Shaping a minibinder against the response regulator PhoP

The surface this binder covers combines loops with helical stretches, mixing phenylalanines and methionines with polar side chains and exposed backbone. It belongs to PhoP of Mucilaginibacter xinganensis, an OmpR-family two-component response regulator, and the sequence used may be a single domain. All structures and binding effects described here are computed, not measured.

Target sequence: MPAQPVMLINNGIISMKNIIVISTDSNLAETLTGALPYNFTCAEAFEHPDQLFAQLNRLNPDLVIIDFMLDDLNGGGTVHQIKSDSRWRSLPVIILSEFSAEQMSNKFGSDAMIKKPFNFTELDTLIKQLL

Starting binder, 87 residues: NKELEKLQEELEKAFDKVADDMEEDIDNAEEILKDAEKNFNKVIKKLEKELKELDLSAEEKADYKQLIKIVKEFIWMLKDLYPILIQ

Predicted starting complex, target first:
């Protein structure tokens, strides 16, 4: 069971932000963990929303990064599932896309879109704005 | 490659128009989607043929591959839009 990493500070234990990554690039979460000060966890998209919600309940993320093109599924539908649920609609979601399509991002309800390839500074800026 | 950039701009405009048409005419949105998918797939096939057959530099090949990915993404975005519109 994944747990939020713990970082000690002067007046207690703070939790690092948990960010789940739904991508066809199986190494992306590991790469981001090496580059940015968040806990990135590899996660999956599902055809049925019950499985998505079970994953969200288990991982309890602070933010979702999702690739728009996922082999058999697409990220836009997953974003819509998240934003349509009263428990999760406030969960920040960043779409990774080959093309910057802000009009479509708004229709799915994502909070931001970043065009691939992106640098880590660009991604960190968006994460900081949303967390 | 200026020719591919111009093509991409034209395809982006076509994509935007299809999305707008689907929203404006929900009753026919499924037919609009199917026509768009057919046309974008024809573009993909043409680009894939050129990528295979033309004597392209490494940079030109990368540009073709990127545009193919973008057009595939257009199809998926429209496919995702449809169920949202008919909710």
């Amino acid at each position: 069971m994944p747990a939020q990493p713990v970082m000690l500070i002067n007046n207690g234990i703070i939790s690092m932000k948990n960010i789940i990554v739904i991508s066809t690039d199986s190494n992306l979460a590991e790469t981001l963990t090496g580059a940015l000060p968040y806990n990135f966890t590899c996660a999956e998209a599902f055809e049925h929303p019950d499985q998505l919600f079970a994953q969200l309940n288990r991982l309890n993320p602070d933010l979702v990064i999702i690739d728009f093109m996922l082999d058999d599924l697409n990220g836009g539908g997953t974003v819509h599932q998240i934003k349509s649920d009263s428990r999760w609609r406030s969960l920040p979601v960043i779409i990774l896309s080959e093309f910057s399509a802000e009009q479509m991002s708004n229709k799915f309800g994502s909070d931001a879109m970043i065009k691939k390839p992106f640098n880590f500074t660009e991604l960190d800026t968006l994460i900081k704005q949303l967390l | 490659n200026k020719e591919l950039e111009k093509l991409q701009e034209e395809l982006e405009k076509a994509f935007d128009k299809v999305a707008d048409d689907m929203e404006e005419d929900i009753d026919n949105a499924e037919e609009i989607l199917k026509d768009a998918e057919k046309n974008f797939n024809k573009v993909i096939k043409k680009l894939e043929k050129e990528l295979k057959e033309l004597d392209l530099s490494a940079e030109e090949k990368a540009d073709y591959k990127q545009l193919i990915k973008i057009v595939k993404e257009f199809i998926w975005m429209l496919k995702d839009l449809y169920p949202i519109l008919i909710q």

The binder's first helix faces target Phe99, Gln103, Met104 and Lys107. Its third helix runs across target Phe68, Met69, Asn74, Glu98 and Phe99 toward His80 and Phe108. Each design mutates the current lead, the best binder so far, and is compared with it.

1. What do E73K and D80M do in the third helix? The pair outperforms the starting binder in silico and becomes the current lead. Glu73 lies against target Phe68, Met69, Ser97 and Glu98, with hydrogen bonds to the backbone of Glu98 and Phe99; Lys73 instead touches Met69 and bonds to the Leu70 backbone. Met80 stays against target Asn74 and Phe108 but gives up aspartate's hydrogen bonds. Removing a negative charge beside Glu98 may help, though this design cannot separate the mutations.

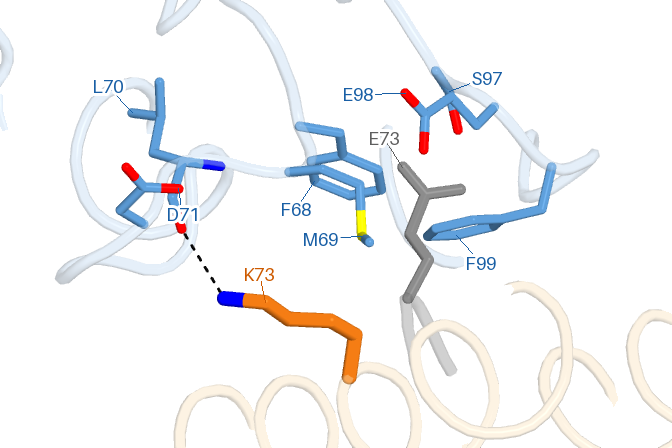
E73K near target Met69, Leu70 and Glu98, with the old side chain in gray, the new one in orange and target residues in blue. In every panel, a dashed line is a polar contact in that particular model; the text goes by what most predictions agree on, which may be fewer bonds.

2. How does the binder respond to M77V with L81Y? Predicted binding is essentially unchanged, and the current lead stays. In the third helix, Met77 touches target Phe68 and Phe99, whereas Val77 touches Phe68, Met104 and Phe108. Tyr81 keeps leucine's contacts with target Met104 and Lys107 and adds Phe108. Greasy contacts seem to be redistributed without net benefit.

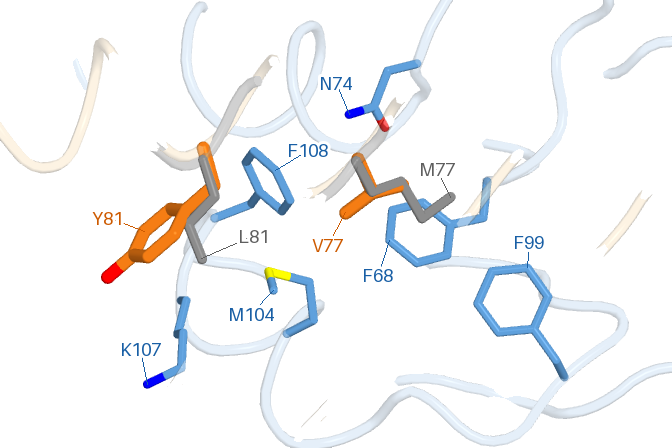
M77V and L81Y among target Phe68, Phe99, Met104, Lys107 and Phe108.

3. What comes of combining A19Y and M77F? The calculation strongly disfavors them. In the current lead, first-helix Ala19 sits against target Met104 and Lys107, and Met77 against Phe68 and Phe99. Aromatic rings may crowd these spots, but the variant has no reliable modelled placement to show it.

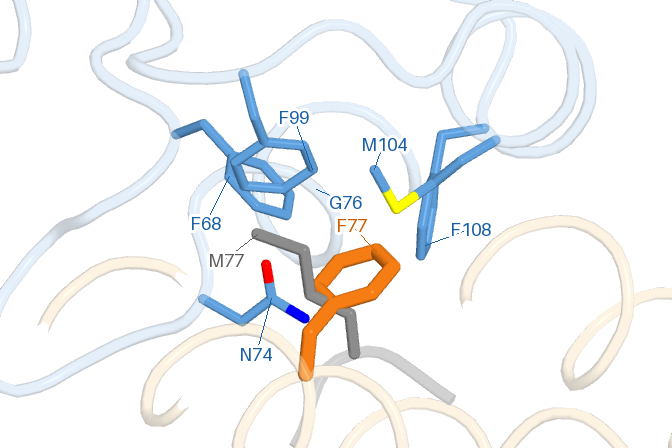
M77F near target Phe68, Phe99 and Met104.

4. How do D16F and L81G fare? They bring a large predicted loss. First-helix Asp16 normally touches target Gln103, while Leu81 covers Met104 and Lys107. Phenylalanine puts a bulky ring by a polar residue, and glycine removes a side chain and tends to loosen helices. Either could explain why the model cannot settle on a complex.

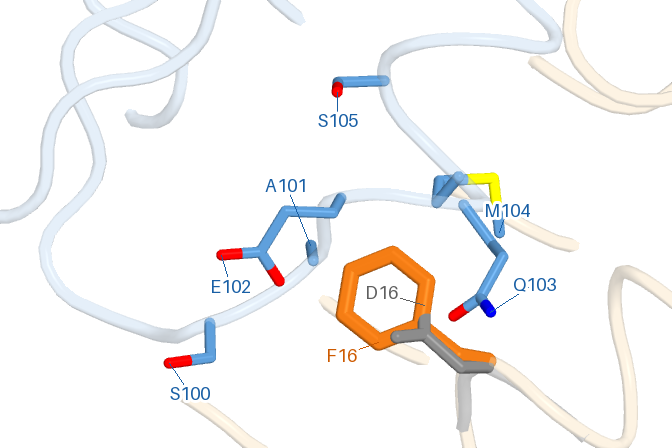
D16F overlaid on the current lead's pose, near target Ala101, Gln103 and Met104.

5. What happens with E23R and M80A? The binder is far less likely to bind, by the model, and its position becomes uncertain. First-helix Glu23 forms a salt bridge with target Lys107, which arginine would turn into a meeting of like charges. Alanine would also shrink Met80's coverage of target Asn74 and Phe108.

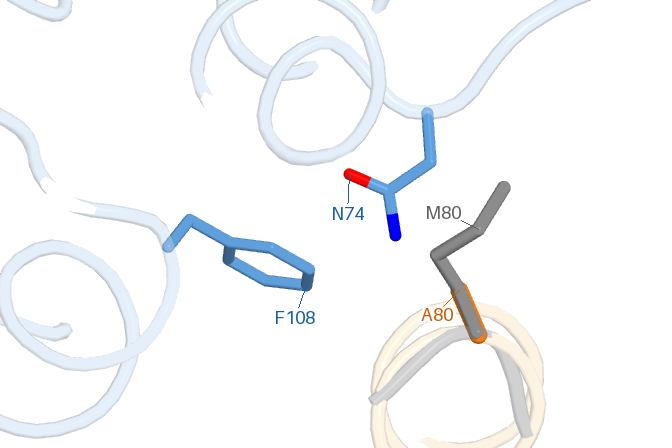
M80A overlaid on the current lead's pose, beside target Asn74 and Phe108.

6. What about D20F and E23I in the first helix? Predicted binding is reduced, with no dependable docking arrangement. Asp20 and Glu23 both form salt bridges to target Lys107, and Asp20 also touches Gln103. Hydrocarbon side chains cannot pair with that positive charge, which probably accounts for the decline.

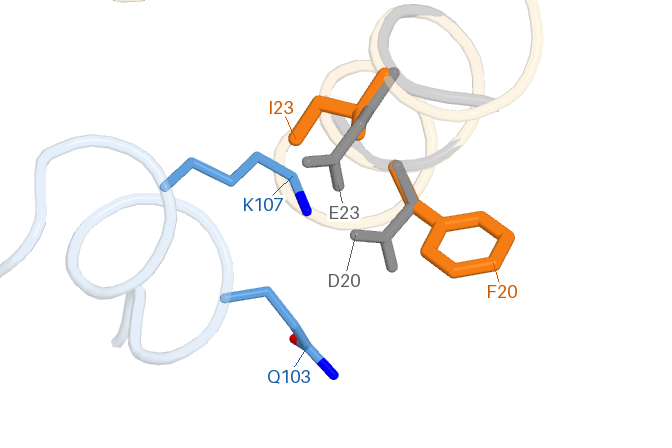
D20F and E23I overlaid on the current lead's pose, by target Gln103 and Lys107.

7. Where do D16G and F74L take the binder? It underperforms badly in silico. Glycine removes the side chain with which Asp16 meets target Gln103, and leucine replaces the third-helix ring that Phe74 rests on target Phe99. Both contacts may matter, but the modelled complex is too doubtful to assign blame.

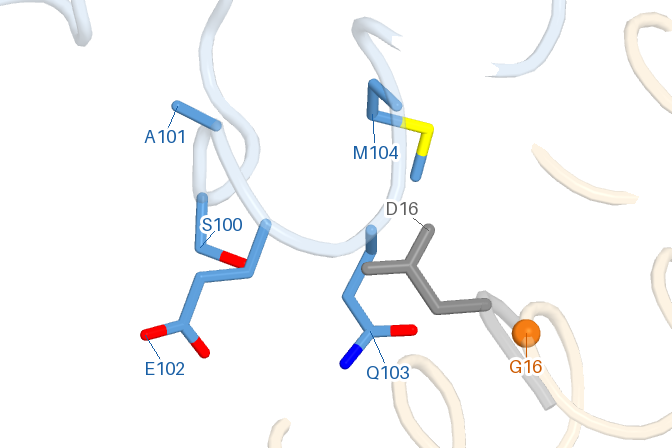
D16G beside the target stretch from Ser100 to Met104.

8. What does D16N do by itself? It is strongly disfavored by the calculation, which finds no trustworthy binding position. Asparagine is close to aspartate in size but uncharged. Asp16's contact with target Gln103 does not explain so large an effect on this lead.

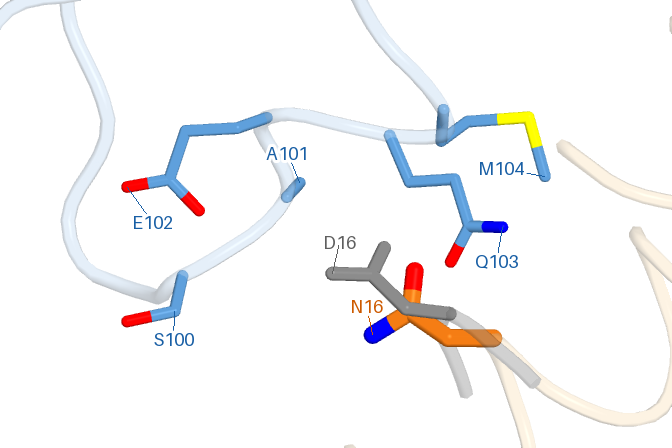
D16N near target Glu102, Gln103 and Met104.

9. How does F15N with K69L compare? Predicted binding is sharply reduced, leaving the binder's placement unresolved. First-helix Phe15 lies against target Phe99, Ala101 and Met104, while third-helix Lys69 touches target Met69. A small polar group would suit Phe15's greasy surroundings poorly, though K69L may contribute too.

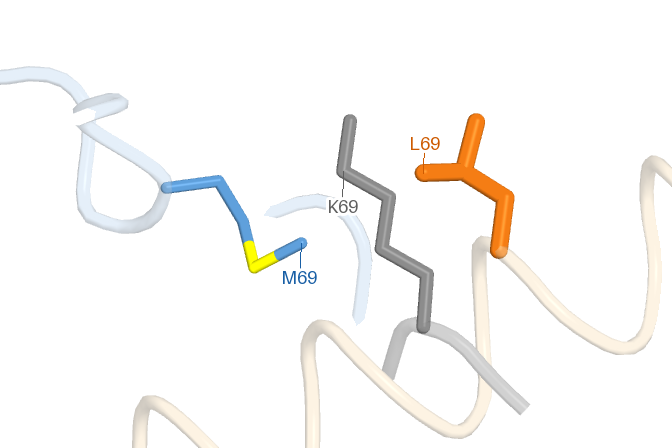
K69L overlaid on the current lead's pose, next to target Met69.

10. What is the effect of L81M alone? It gives a predicted loss. Leu81 rests on target Met104 and Lys107, and the methionine version cannot be placed with assurance. Both residues are hydrophobic, so methionine's greater flexibility may be the cost; the contacts do not settle it.

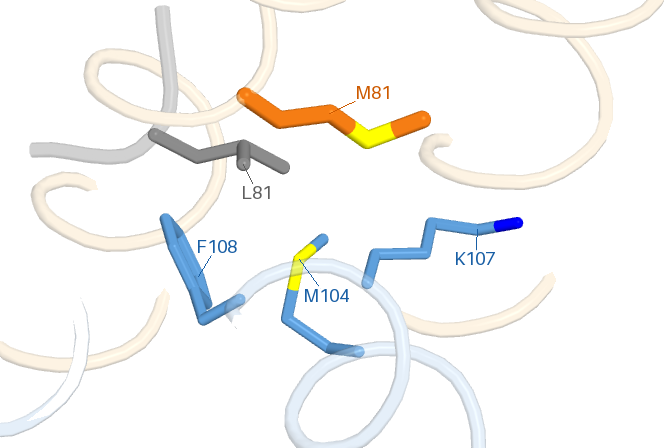
L81M near target Met104, Lys107 and Phe108.

11. What follows from the reversion M80D? The binder is more likely to bind, by the model, and becomes the current lead. Asp80 keeps methionine's contacts with target Asn74 and Phe108 and restores a hydrogen bond to Asn74, suggesting that a polar partner suits this loop. Binder Asp16 also gains a bond to the target Gln103 backbone. Only E73K now differs from the start, so it earns the credit for the first design's predicted gain.

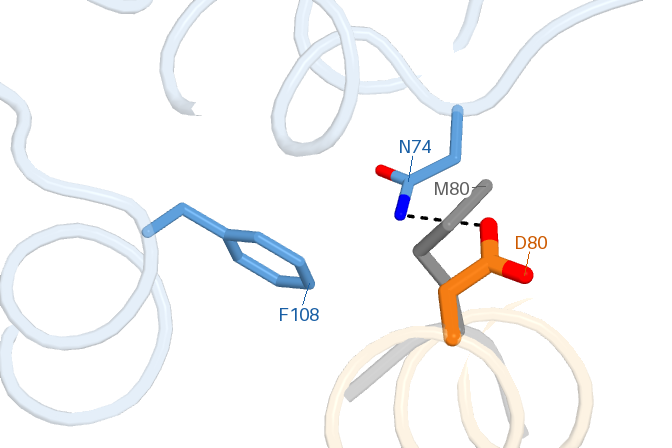
M80D beside target Asn74 and Phe108.

12. What do I70V and W76Y change in the third helix? Predicted binding is improved, and both are carried forward. Val70 touches target Phe99 just as isoleucine does. Trp76 lies on target Asp72 and Leu73, while Tyr76 shifts to Leu73 and Asn74. The smaller ring may fit this loop more comfortably, but neither mutation is tested alone.

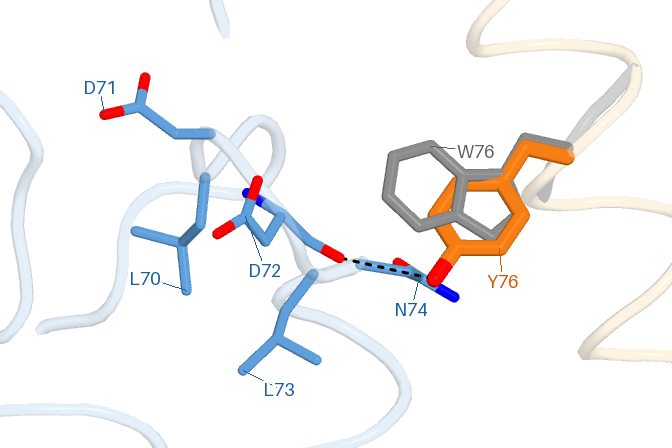
W76Y along the target stretch from Leu70 to Asn74.

13. How do K73I and L78A, also in the third helix, perform? They outperform the current lead in silico, and this design replaces it. Ile73 loses lysine's bond to the target Leu70 backbone but keeps Met69 and adds Phe99. Ala78 only grazes target Met104, which leucine contacts. Binder Tyr76 gains a bond to the target Asn74 backbone, and Leu81 reaches Phe108. Isoleucine plausibly suits its greasy neighbors, although the credit belongs to the pair.

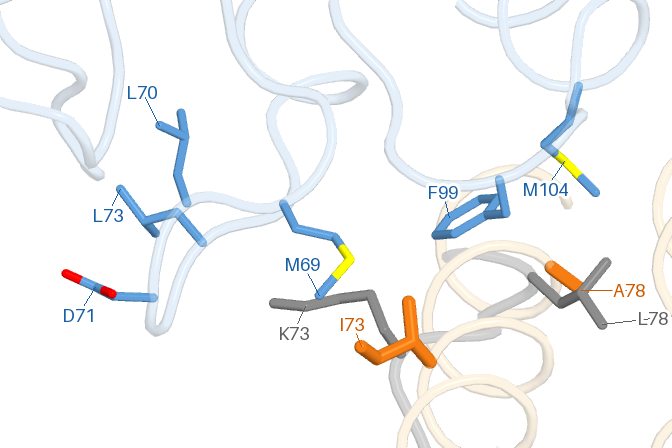
K73I and L78A near target Met69, Leu70, Phe99 and Met104.

14. What results from A19G with M77Q? A large predicted loss follows, without a credible bound structure. Ala19 touches target Met104, and Met77 now spans Phe68, Met69, Asn74 and Phe99. Glycine may weaken the first helix, while glutamine would put a polar amide in a mostly hydrophobic setting.

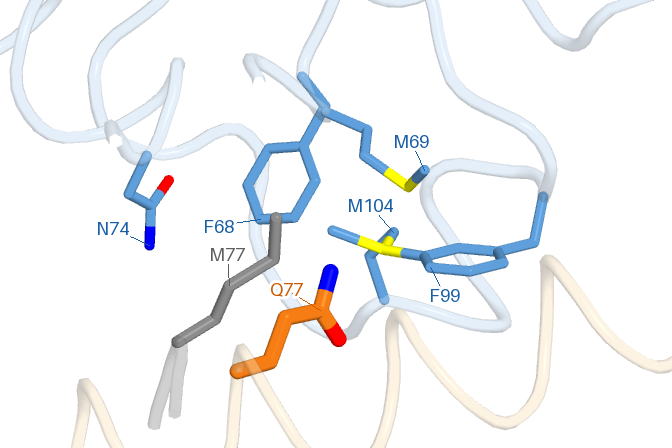
M77Q among target Phe68, Met69, Asn74 and Phe99.

15. How does L81P affect the binder? Predicted binding is greatly reduced, and no convincing complex emerges. Leu81 now covers target Met104, Lys107 and Phe108. Proline lacks that reach and cannot donate a backbone hydrogen bond, so it probably distorts the third helix too.

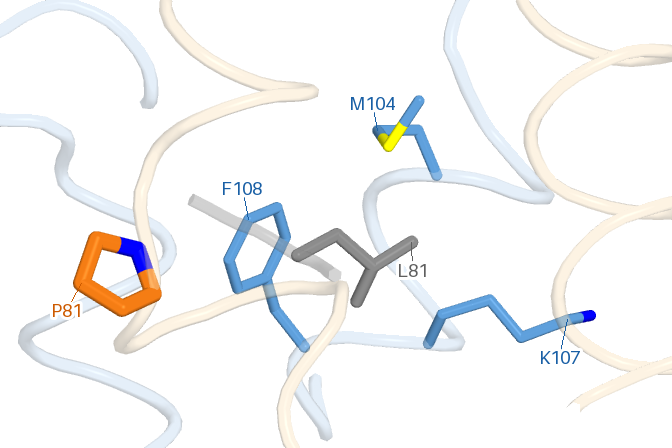
L81P overlaid on the current lead's pose, near target Met104, Lys107 and Phe108.

16. What does D16N do on the present sequence? This time it is favored by the calculation and joins the current lead. Asp16 by now touches target Ala101 and Gln103 and bonds to the backbone of Glu102, Gln103 and Met104. Asn16 keeps all this and adds the Ser100 backbone, perhaps because an amide donates hydrogen bonds as well as accepting them. Binder Glu12 also gains a bond to Ser100. The contrast with design 8 suggests that the benefit depends on the intervening third-helix mutations.

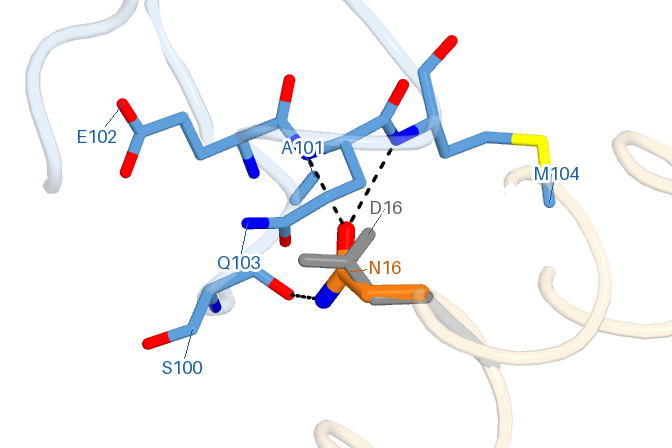
D16N against target Ser100, Ala101, Glu102, Gln103 and Met104.

17. What do E12L and A19D do in the first helix? The pair underperforms by a wide margin in silico, with no dependable placement. Glu12 lies on target Phe99 and Ser100 and bonds to the serine, which leucine's side chain cannot do. Aspartate would press a charge against target Met104 where Ala19 offers a methyl group. Either could be responsible.

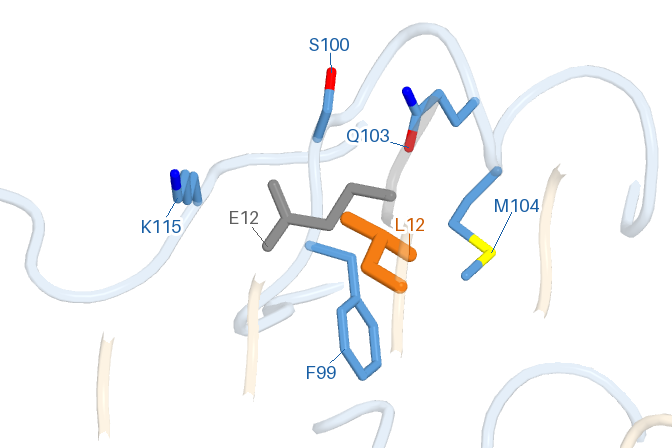
E12L near target Phe99, Ser100 and Lys115.

Design 16 is the best overall. It carries D16N, I70V, E73I, W76Y and L78A relative to the start, which it far outperforms in silico, and its interface is modelled with confidence.

Final binder: NKELEKLQEELEKAFNKVADDMEEDIDNAEEILKDAEKNFNKVIKKLEKELKELDLSAEEKADYKQLIKVVKIFIYMAKDLYPILIQ

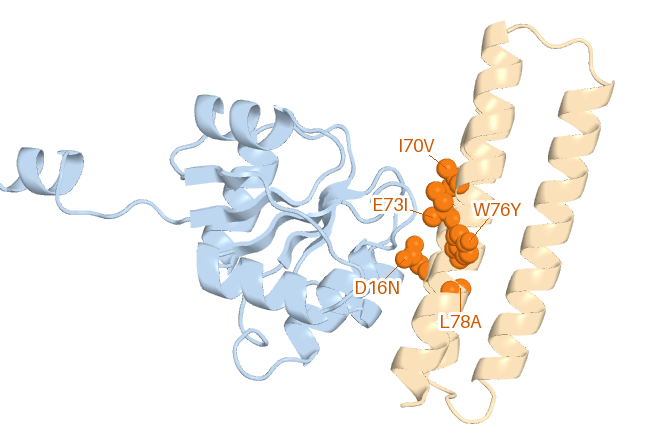
The final complex, with the target in pale blue, the binder in pale orange and side chains that differ from the start as orange spheres.

What does this target want from a binder? The predictions favor hydrophobic coverage of target Phe68, Met69, Phe99, Met104 and Phe108, supplied by binder Phe15, Ala19, Ile73, Phe74, Met77, Leu81 and Ile84. Shape seems to count: Val77 with Tyr81 is tolerated, yet methionine at 81 is disfavored. The smaller Val70, Tyr76 and Ala78 are favored within their pairs.

Around that patch, the predictions favor specific polar partners: binder Glu12 for target Ser100, Asp80 for Asn74, and Asp20 and Glu23 for Lys107. Asn16 suits the target backbone from Ser100 to Met104, but is favored only with the later third helix.

The calculations argue against proline at binder position 81 and glutamate at 73. On the weaker evidence of paired mutations, they also discourage glycine in the contact helices, aromatic rings at 16, 19 or 77, polar replacements at 15, 19 or 77, and losing the acids that face target Lys107.